# Editing a nanobody against a Litoribrevibacter DUF1330 protein

The target was a DUF1330 domain-containing protein from Litoribrevibacter, possibly a single domain of it.

Target sequence: MAYEIHVGVRVEDEAGYQAYREGMYPILQKYQGDFVFDLSVDKLLKSPLEEAVNRVFIIRFCDQAKKEAFFSDPEYLAVRQQYFEPSVGYSAMLRAYDVESGIEG

Starting nanobody (the binder), numbered sequentially along the chain: EVQLVESGGGLVQAGGSLGLSCSASGLTSIIDSMGWYRQAPGKQREFVARIYLNGITKYADTVKGRFTISRDNAKNTVYLQMNSLKPEDTAVYYCSSNTSEFENYWGQGTLVTVSS

Co-folded model of the target and the binder:
């Protein structure tokens, strides 16, 4: 069962956030993770969140254990501290769930 | 399970000072940032202050220069020093925590009443 997380963030420093994405992406791939959707949000029409977000993305891992390992990886945590924390003013996990494989359209 | 417990609320006169604290327990993920929100009766919850692991702080415009956020990483505790309090600061103050997995946790709230 694949595992997906839906995340919303408020990016306040675009260059710093881009550096975060560039630093984290190779590490994400090590854990068989990849972005499924990655959206720039111009206008927030309805939201239950405590603060506004301007970026929404979905990351898929091959399973939940890989997701947990990725977010515990010391190399990822260093990239997060250096680039994500200074660049993002708010973040929220919107949903997390198992995804059935083999669905065909 | 992560739990956030606020303390330090109470009644204070306008112009006075009050310190809040919030301790996190049950940690399963790295706490990325901790902060404070507040909700006055009949109003929406609003941002007050936040502090990140790297020491960066952010404040709402309405509290800049009067409130100071700090944290003790060894104790997973965040503090809010509130000075020059005004009646409009009266609210339930909620501790908030974000983890490295983008999870949000909230405390039960502590009431601060500022009398004129």

All structures and binding effects described here were predicted by computation, and none was measured.

## Mutant 1

The edit F to L at position 102, in CDR3, was predicted to be deleterious. The binder's F102 had packed against target V7, F71, R80, F84 and M93, with a backbone-to-backbone hydrogen bond to M93. With leucine, the binder could not be placed reliably, suggesting that this largely hydrophobic pocket needed a bigger, flatter side chain. The parent sequence was kept.

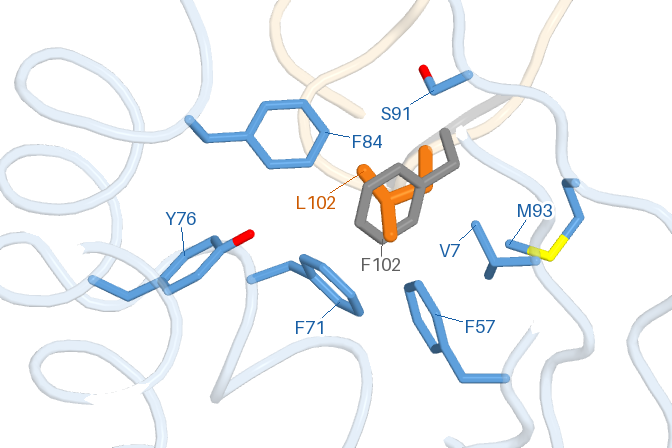
F to L at position 102 near target V7, F71, F84 and M93, with the old side chain gray, the new one orange and target residues blue. Each close-up shows one of several predicted models, with close polar atoms joined by dashes; the text follows the consensus of the predictions, so the two can differ.

## Mutant 2

With N to T at position 98, in CDR3, the modelled interface improved. Asparagine had hydrogen-bonded to the backbone of target S91, which threonine only grazed. Meanwhile, binder R50 gained a salt bridge to target E51, though it also approached the like-charged R10. The benefit may therefore have been indirect. This mutant became the parent sequence.

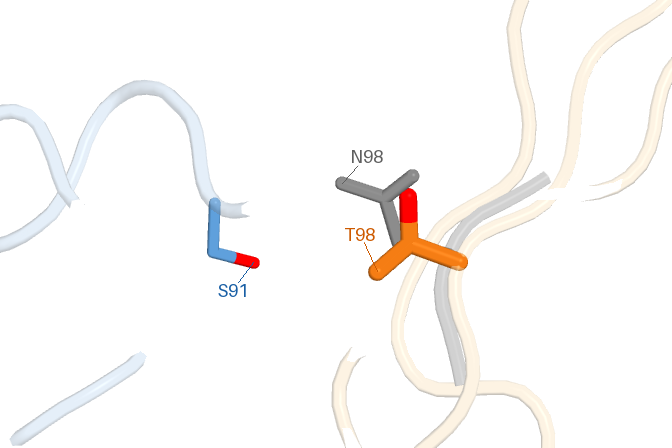
N to T at position 98, beside target S91.

## Mutant 3

Applied to the new parent sequence, F to L at position 102 ranked far lower. Phenylalanine's packing, which now included target S91, again gave way to an uncertain binding arrangement. The edit was dropped.

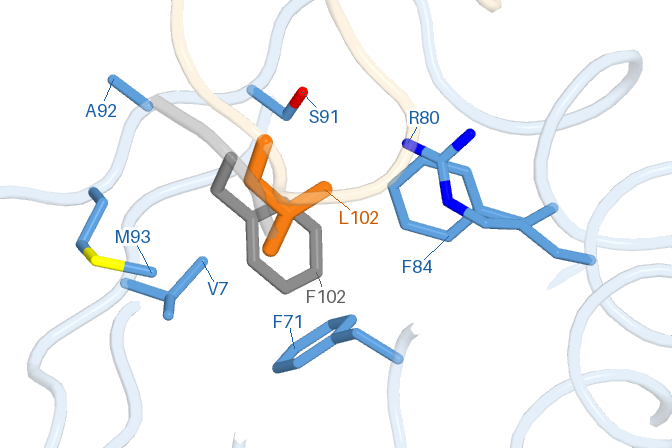
F to L at position 102, among target V7, F71, R80, F84 and M93.

## Mutant 4

Changing S to D at position 100, in CDR3, made the modelled interface deteriorate. Serine had packed against target R80 and hydrogen-bonded to it through its own backbone. Aspartate merely brushed target F71, L77 and R80, and binder I30 lost its packing on L77. Despite the nearby arginine, a carboxylate probably suited these greasy surroundings poorly. Serine stayed.

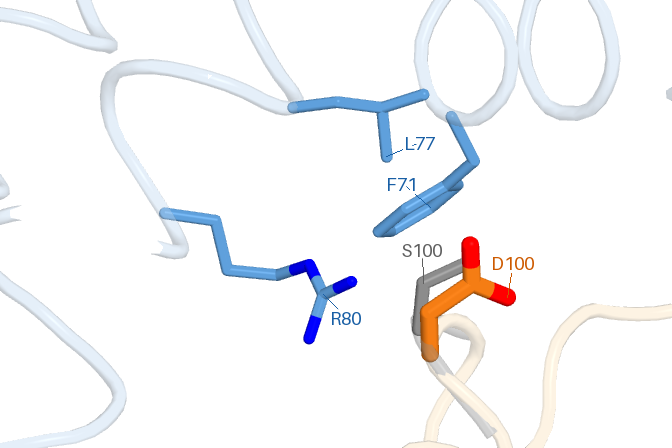
S to D at position 100, with target F71, L77 and R80.

## Mutant 5

The edit F to W at position 102 was predicted to be neutral. Tryptophan kept the backbone bond and most of the packing, giving up target S91 while reaching I5 and F57. However, binder I30 and S100 lost their packing on target L77 and R80, respectively. The pocket seemed to accept a larger ring without rewarding it, and the parent sequence stood.

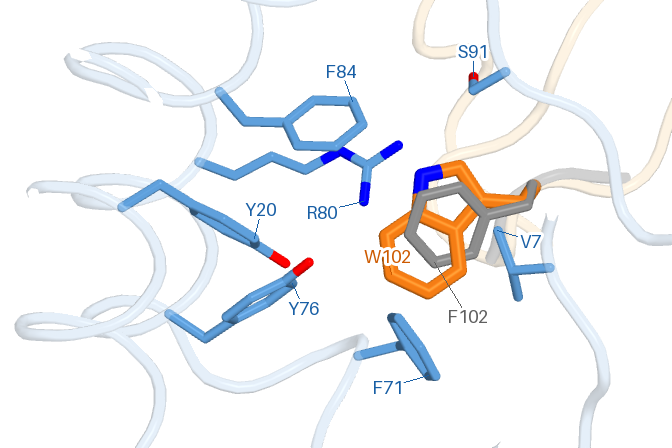
F to W at position 102, surrounded by target V7, F71, R80 and F84.

## Mutant 6

The mutant with Y to V at position 52, in CDR2, ranked lower. Tyrosine had packed on target E85 and hydrogen-bonded to the backbone of V88 and G89. Valine, short and lacking a hydroxyl, kept only the packing, and binder I30, Y37 and S100 also lost packing contacts. Tyrosine's reach to the target backbone probably mattered, and it was retained.

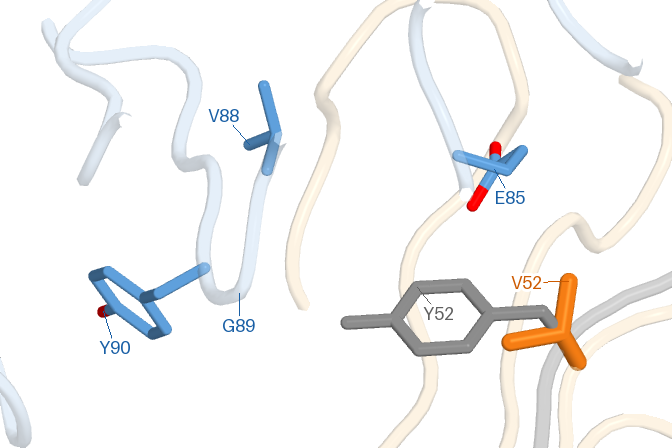
Y to V at position 52, near target E85, V88 and G89.

## Mutant 7

With F to K at position 102, the modelled interface deteriorated sharply. No dependable pose remained. Lysine would have replaced the ring with a charge among hydrophobic side chains and beside target R80, a likely mismatch. The edit was discarded.

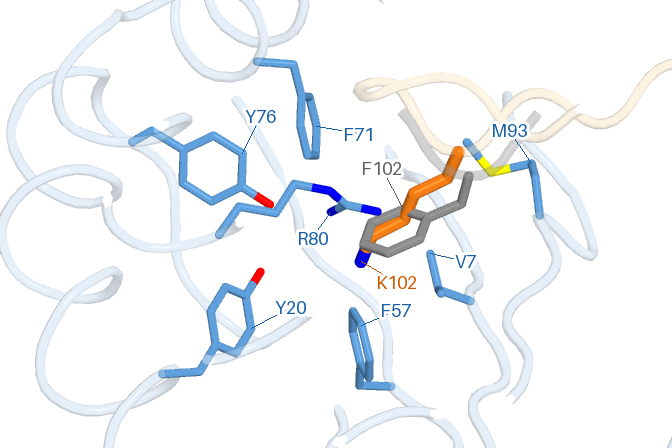
F to K at position 102, laid onto the parent sequence's pose, with target V7, F71, R80 and M93.

## Mutant 8

The edit N to L at position 104, in CDR3, was predicted to be beneficial. Asparagine had packed on target A92, whereas leucine made only glancing contact with Y90 and A92. Binder S100 also stopped packing on target R80. These contacts did not explain the gain, but the mutant became the parent sequence.

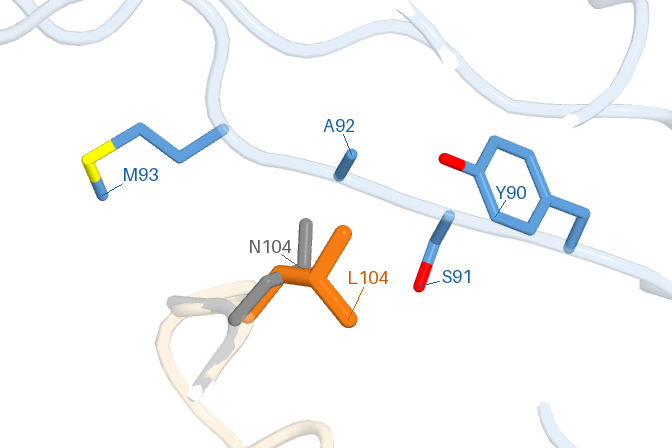
N to L at position 104, alongside target Y90 and A92.

## Mutant 9

Changing R to K at position 50, in CDR2, gave a mutant that ranked lower. Arginine had formed a salt bridge with target E51 and a hydrogen bond to the G89 backbone, while lysine scarcely reached G89. Binder Y52, N54 and I56 lost contacts too, although T99 and F102 gained some. Positive charge alone seemed insufficient without arginine's longer, branched end, so the parent sequence was kept.

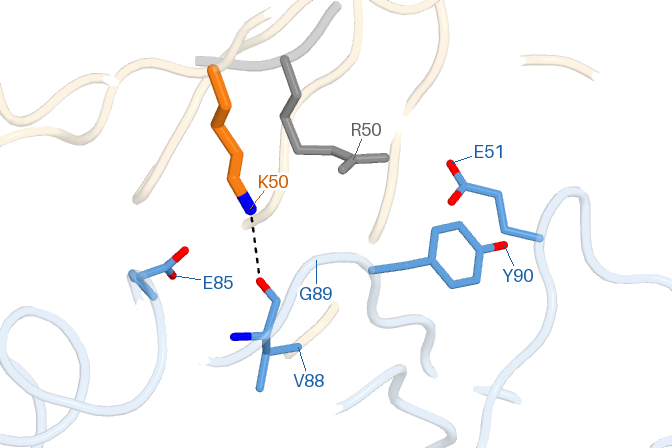
R to K at position 50, near target E51 and G89.

## Mutant 10

On the updated parent sequence, F to L at position 102 was predicted to be strongly deleterious. The well-packed ring was again lost along with any trustworthy pose, so the accumulated edits had apparently not made it dispensable. Phenylalanine stayed.

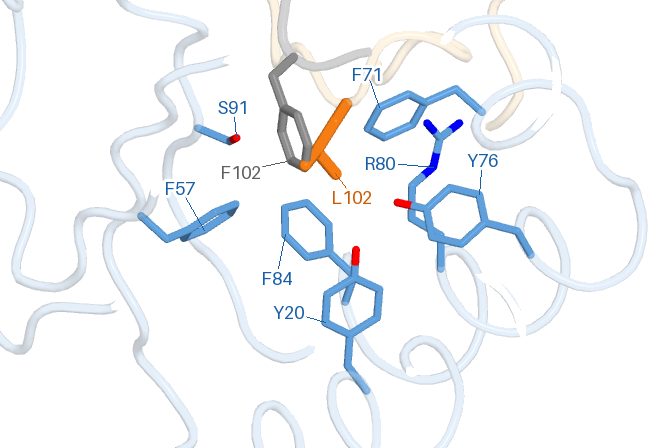
F to L at position 102, with target F71, R80, F84 and S91.

## Mutant 11

The modelled interface deteriorated with F to Y at position 102. Tyrosine packed much as tryptophan had, kept the backbone bond and added hydrogen bonds to target Y20 and R80. Burying a hydroxyl may have cost more than those bonds repaid. The edit was not carried forward.

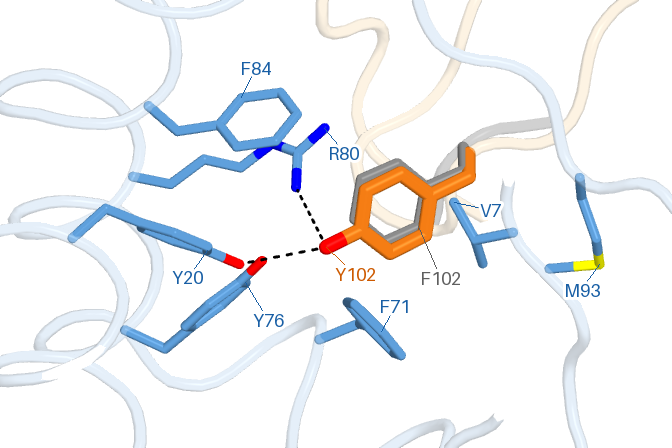
F to Y at position 102, among target Y20, F71, R80 and F84.

## Mutant 12

The mutant with D to F at position 32, in CDR1, ranked about level with the parent sequence. Aspartate had formed a salt bridge with target R80 but lay against the like-charged E85. Phenylalanine packed on R80, F84 and E85 instead, and binder R50 and N54 gained contacts. New packing and relief from repulsion plausibly offset the lost bridge. Aspartate was retained.

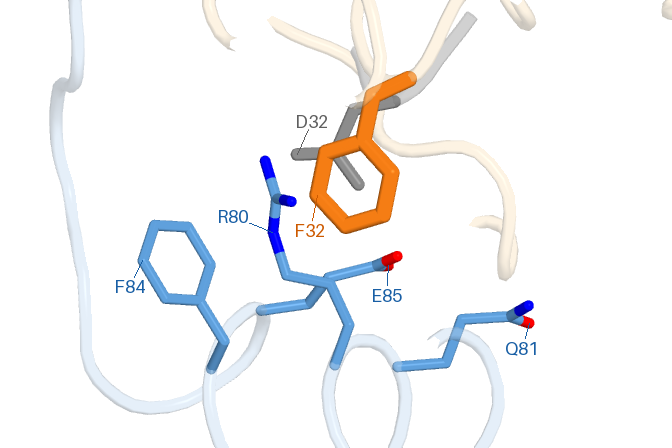
D to F at position 32, facing target R80, F84 and E85.

## Mutant 13

Together, R to K at position 50 and Y to E at position 52 were predicted to be deleterious. Lysine kept the bond to the target G89 backbone but lost the E51 salt bridge. Glutamate lost tyrosine's bond to the target V88 backbone and put a negative charge beside E85, to which binder N54 lost a hydrogen bond. The lysine edit had already ranked lower alone, so glutamate's share was unclear. Neither was kept.

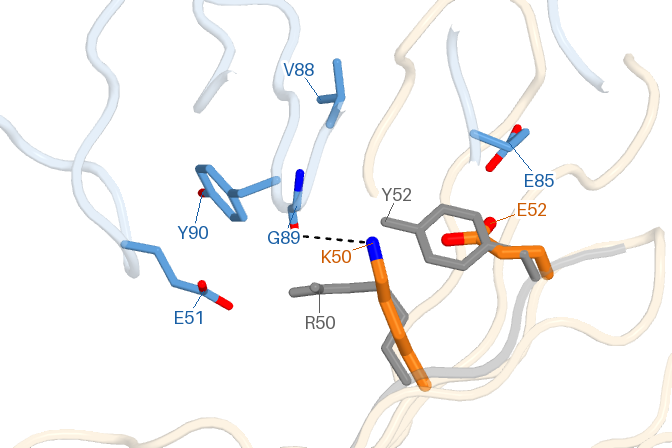
R to K at position 50 and Y to E at position 52, with target E51, E85, V88 and G89.

## Mutant 14

With K to A at position 58, in CDR2, the mutant ranked lower. Lysine had made a salt bridge to target E12, hydrogen-bonded to the V88 backbone and packed on G89. Alanine held no lasting contact, suggesting that this site needed length and positive charge. The parent sequence stood.

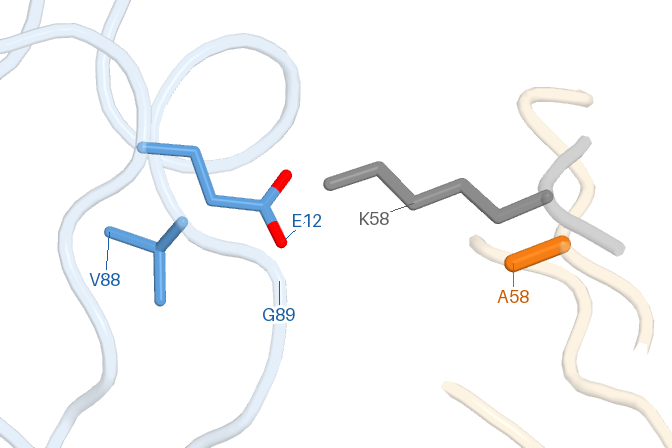
K to A at position 58, near target E12, V88 and G89.

## Mutant 15

Combining K to R at position 58 with S to V at position 100 improved the modelled interface. Arginine kept the salt bridge to target E12 and hydrogen-bonded to the backbone of E85 and P86 in place of V88. Valine kept the backbone bond to target R80 and packed on L77 and R80. Binder N54 and I56 gained packing on target E85, while D32 lost it. Either edit, or both, could have brought the gain, and both entered the parent sequence.

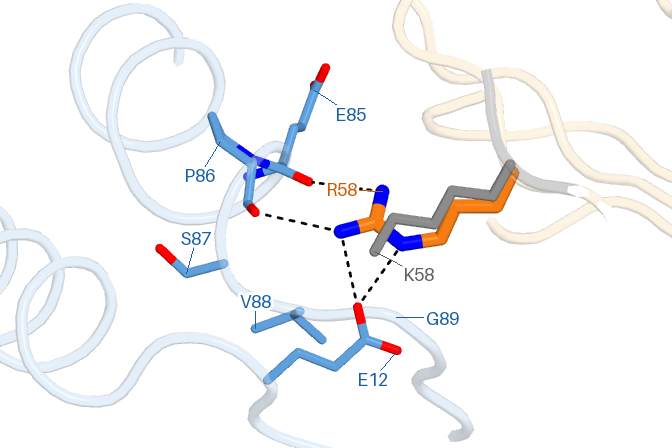
K to R at position 58, with target E12, E85, P86 and V88.

## Mutant 16

The edit N to G at position 54, in CDR2, was predicted to be strongly beneficial. Asparagine had hydrogen-bonded to the target Q81 backbone and both bonded to and packed on E85. Glycine kept only the bond from its own backbone to E85, while binder R58 traded packing on target G89 for a bond to the V88 backbone. Glycine may have eased the loop's turn, though the contacts alone did not account for so large a gain. The edit was kept.

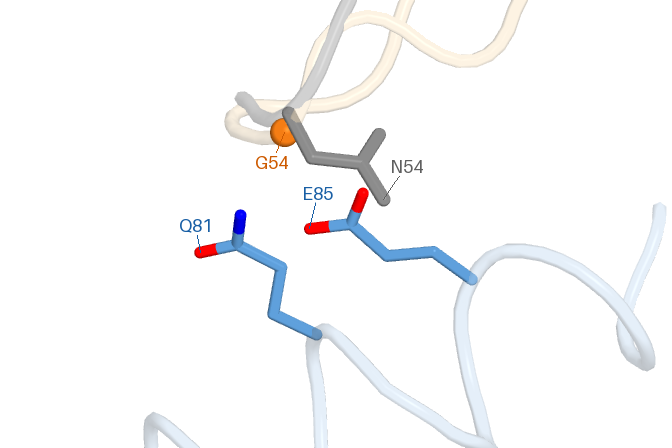
N to G at position 54, beside target Q81 and E85.

## What the target wants from a binder

The best design carried G54, R58, T98, V100 and L104. It ranked far higher than the start, with a confidently predicted interface.

Final sequence: EVQLVESGGGLVQAGGSLGLSCSASGLTSIIDSMGWYRQAPGKQREFVARIYLGGITRYADTVKGRFTISRDNAKNTVYLQMNSLKPEDTAVYYCSSTTVEFELYWGQGTLVTVSS

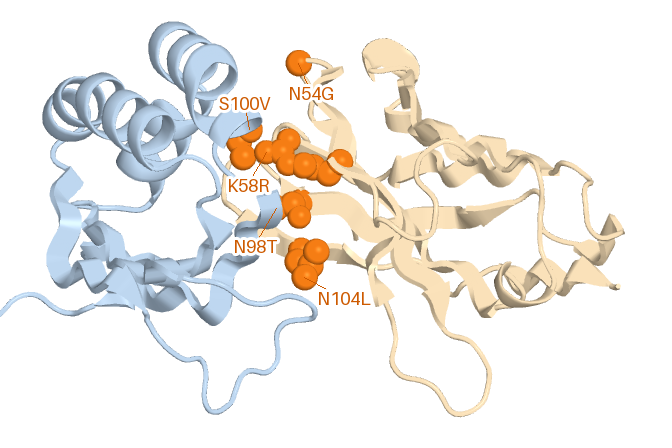
The final complex, with the target pale blue, the binder pale orange and side chains that differ from the start as orange spheres.

The predictions favored phenylalanine at binder position 102, in the pocket of target V7, F71, R80, F84 and M93. Tryptophan was tolerated, but tyrosine and especially leucine and lysine were disfavored.

In CDR2, they favored arginine at position 50 for target E51, tyrosine at 52 for the V88 backbone, glycine at 54 beside E85 and a long, positive side chain at 58 for E12. Shorter replacements at 50, 52 and 58 were edits to avoid.

In CDR3, aspartate at 100 was disfavored, while valine suited target L77 and R80, although it was tested only alongside binder R58. Threonine at 98 and leucine at 104 were favored despite little direct contact. Position 32, in CDR1, accepted either aspartate or phenylalanine. Throughout, extra side-chain hydrogen bonds were no guarantee of better predicted binding.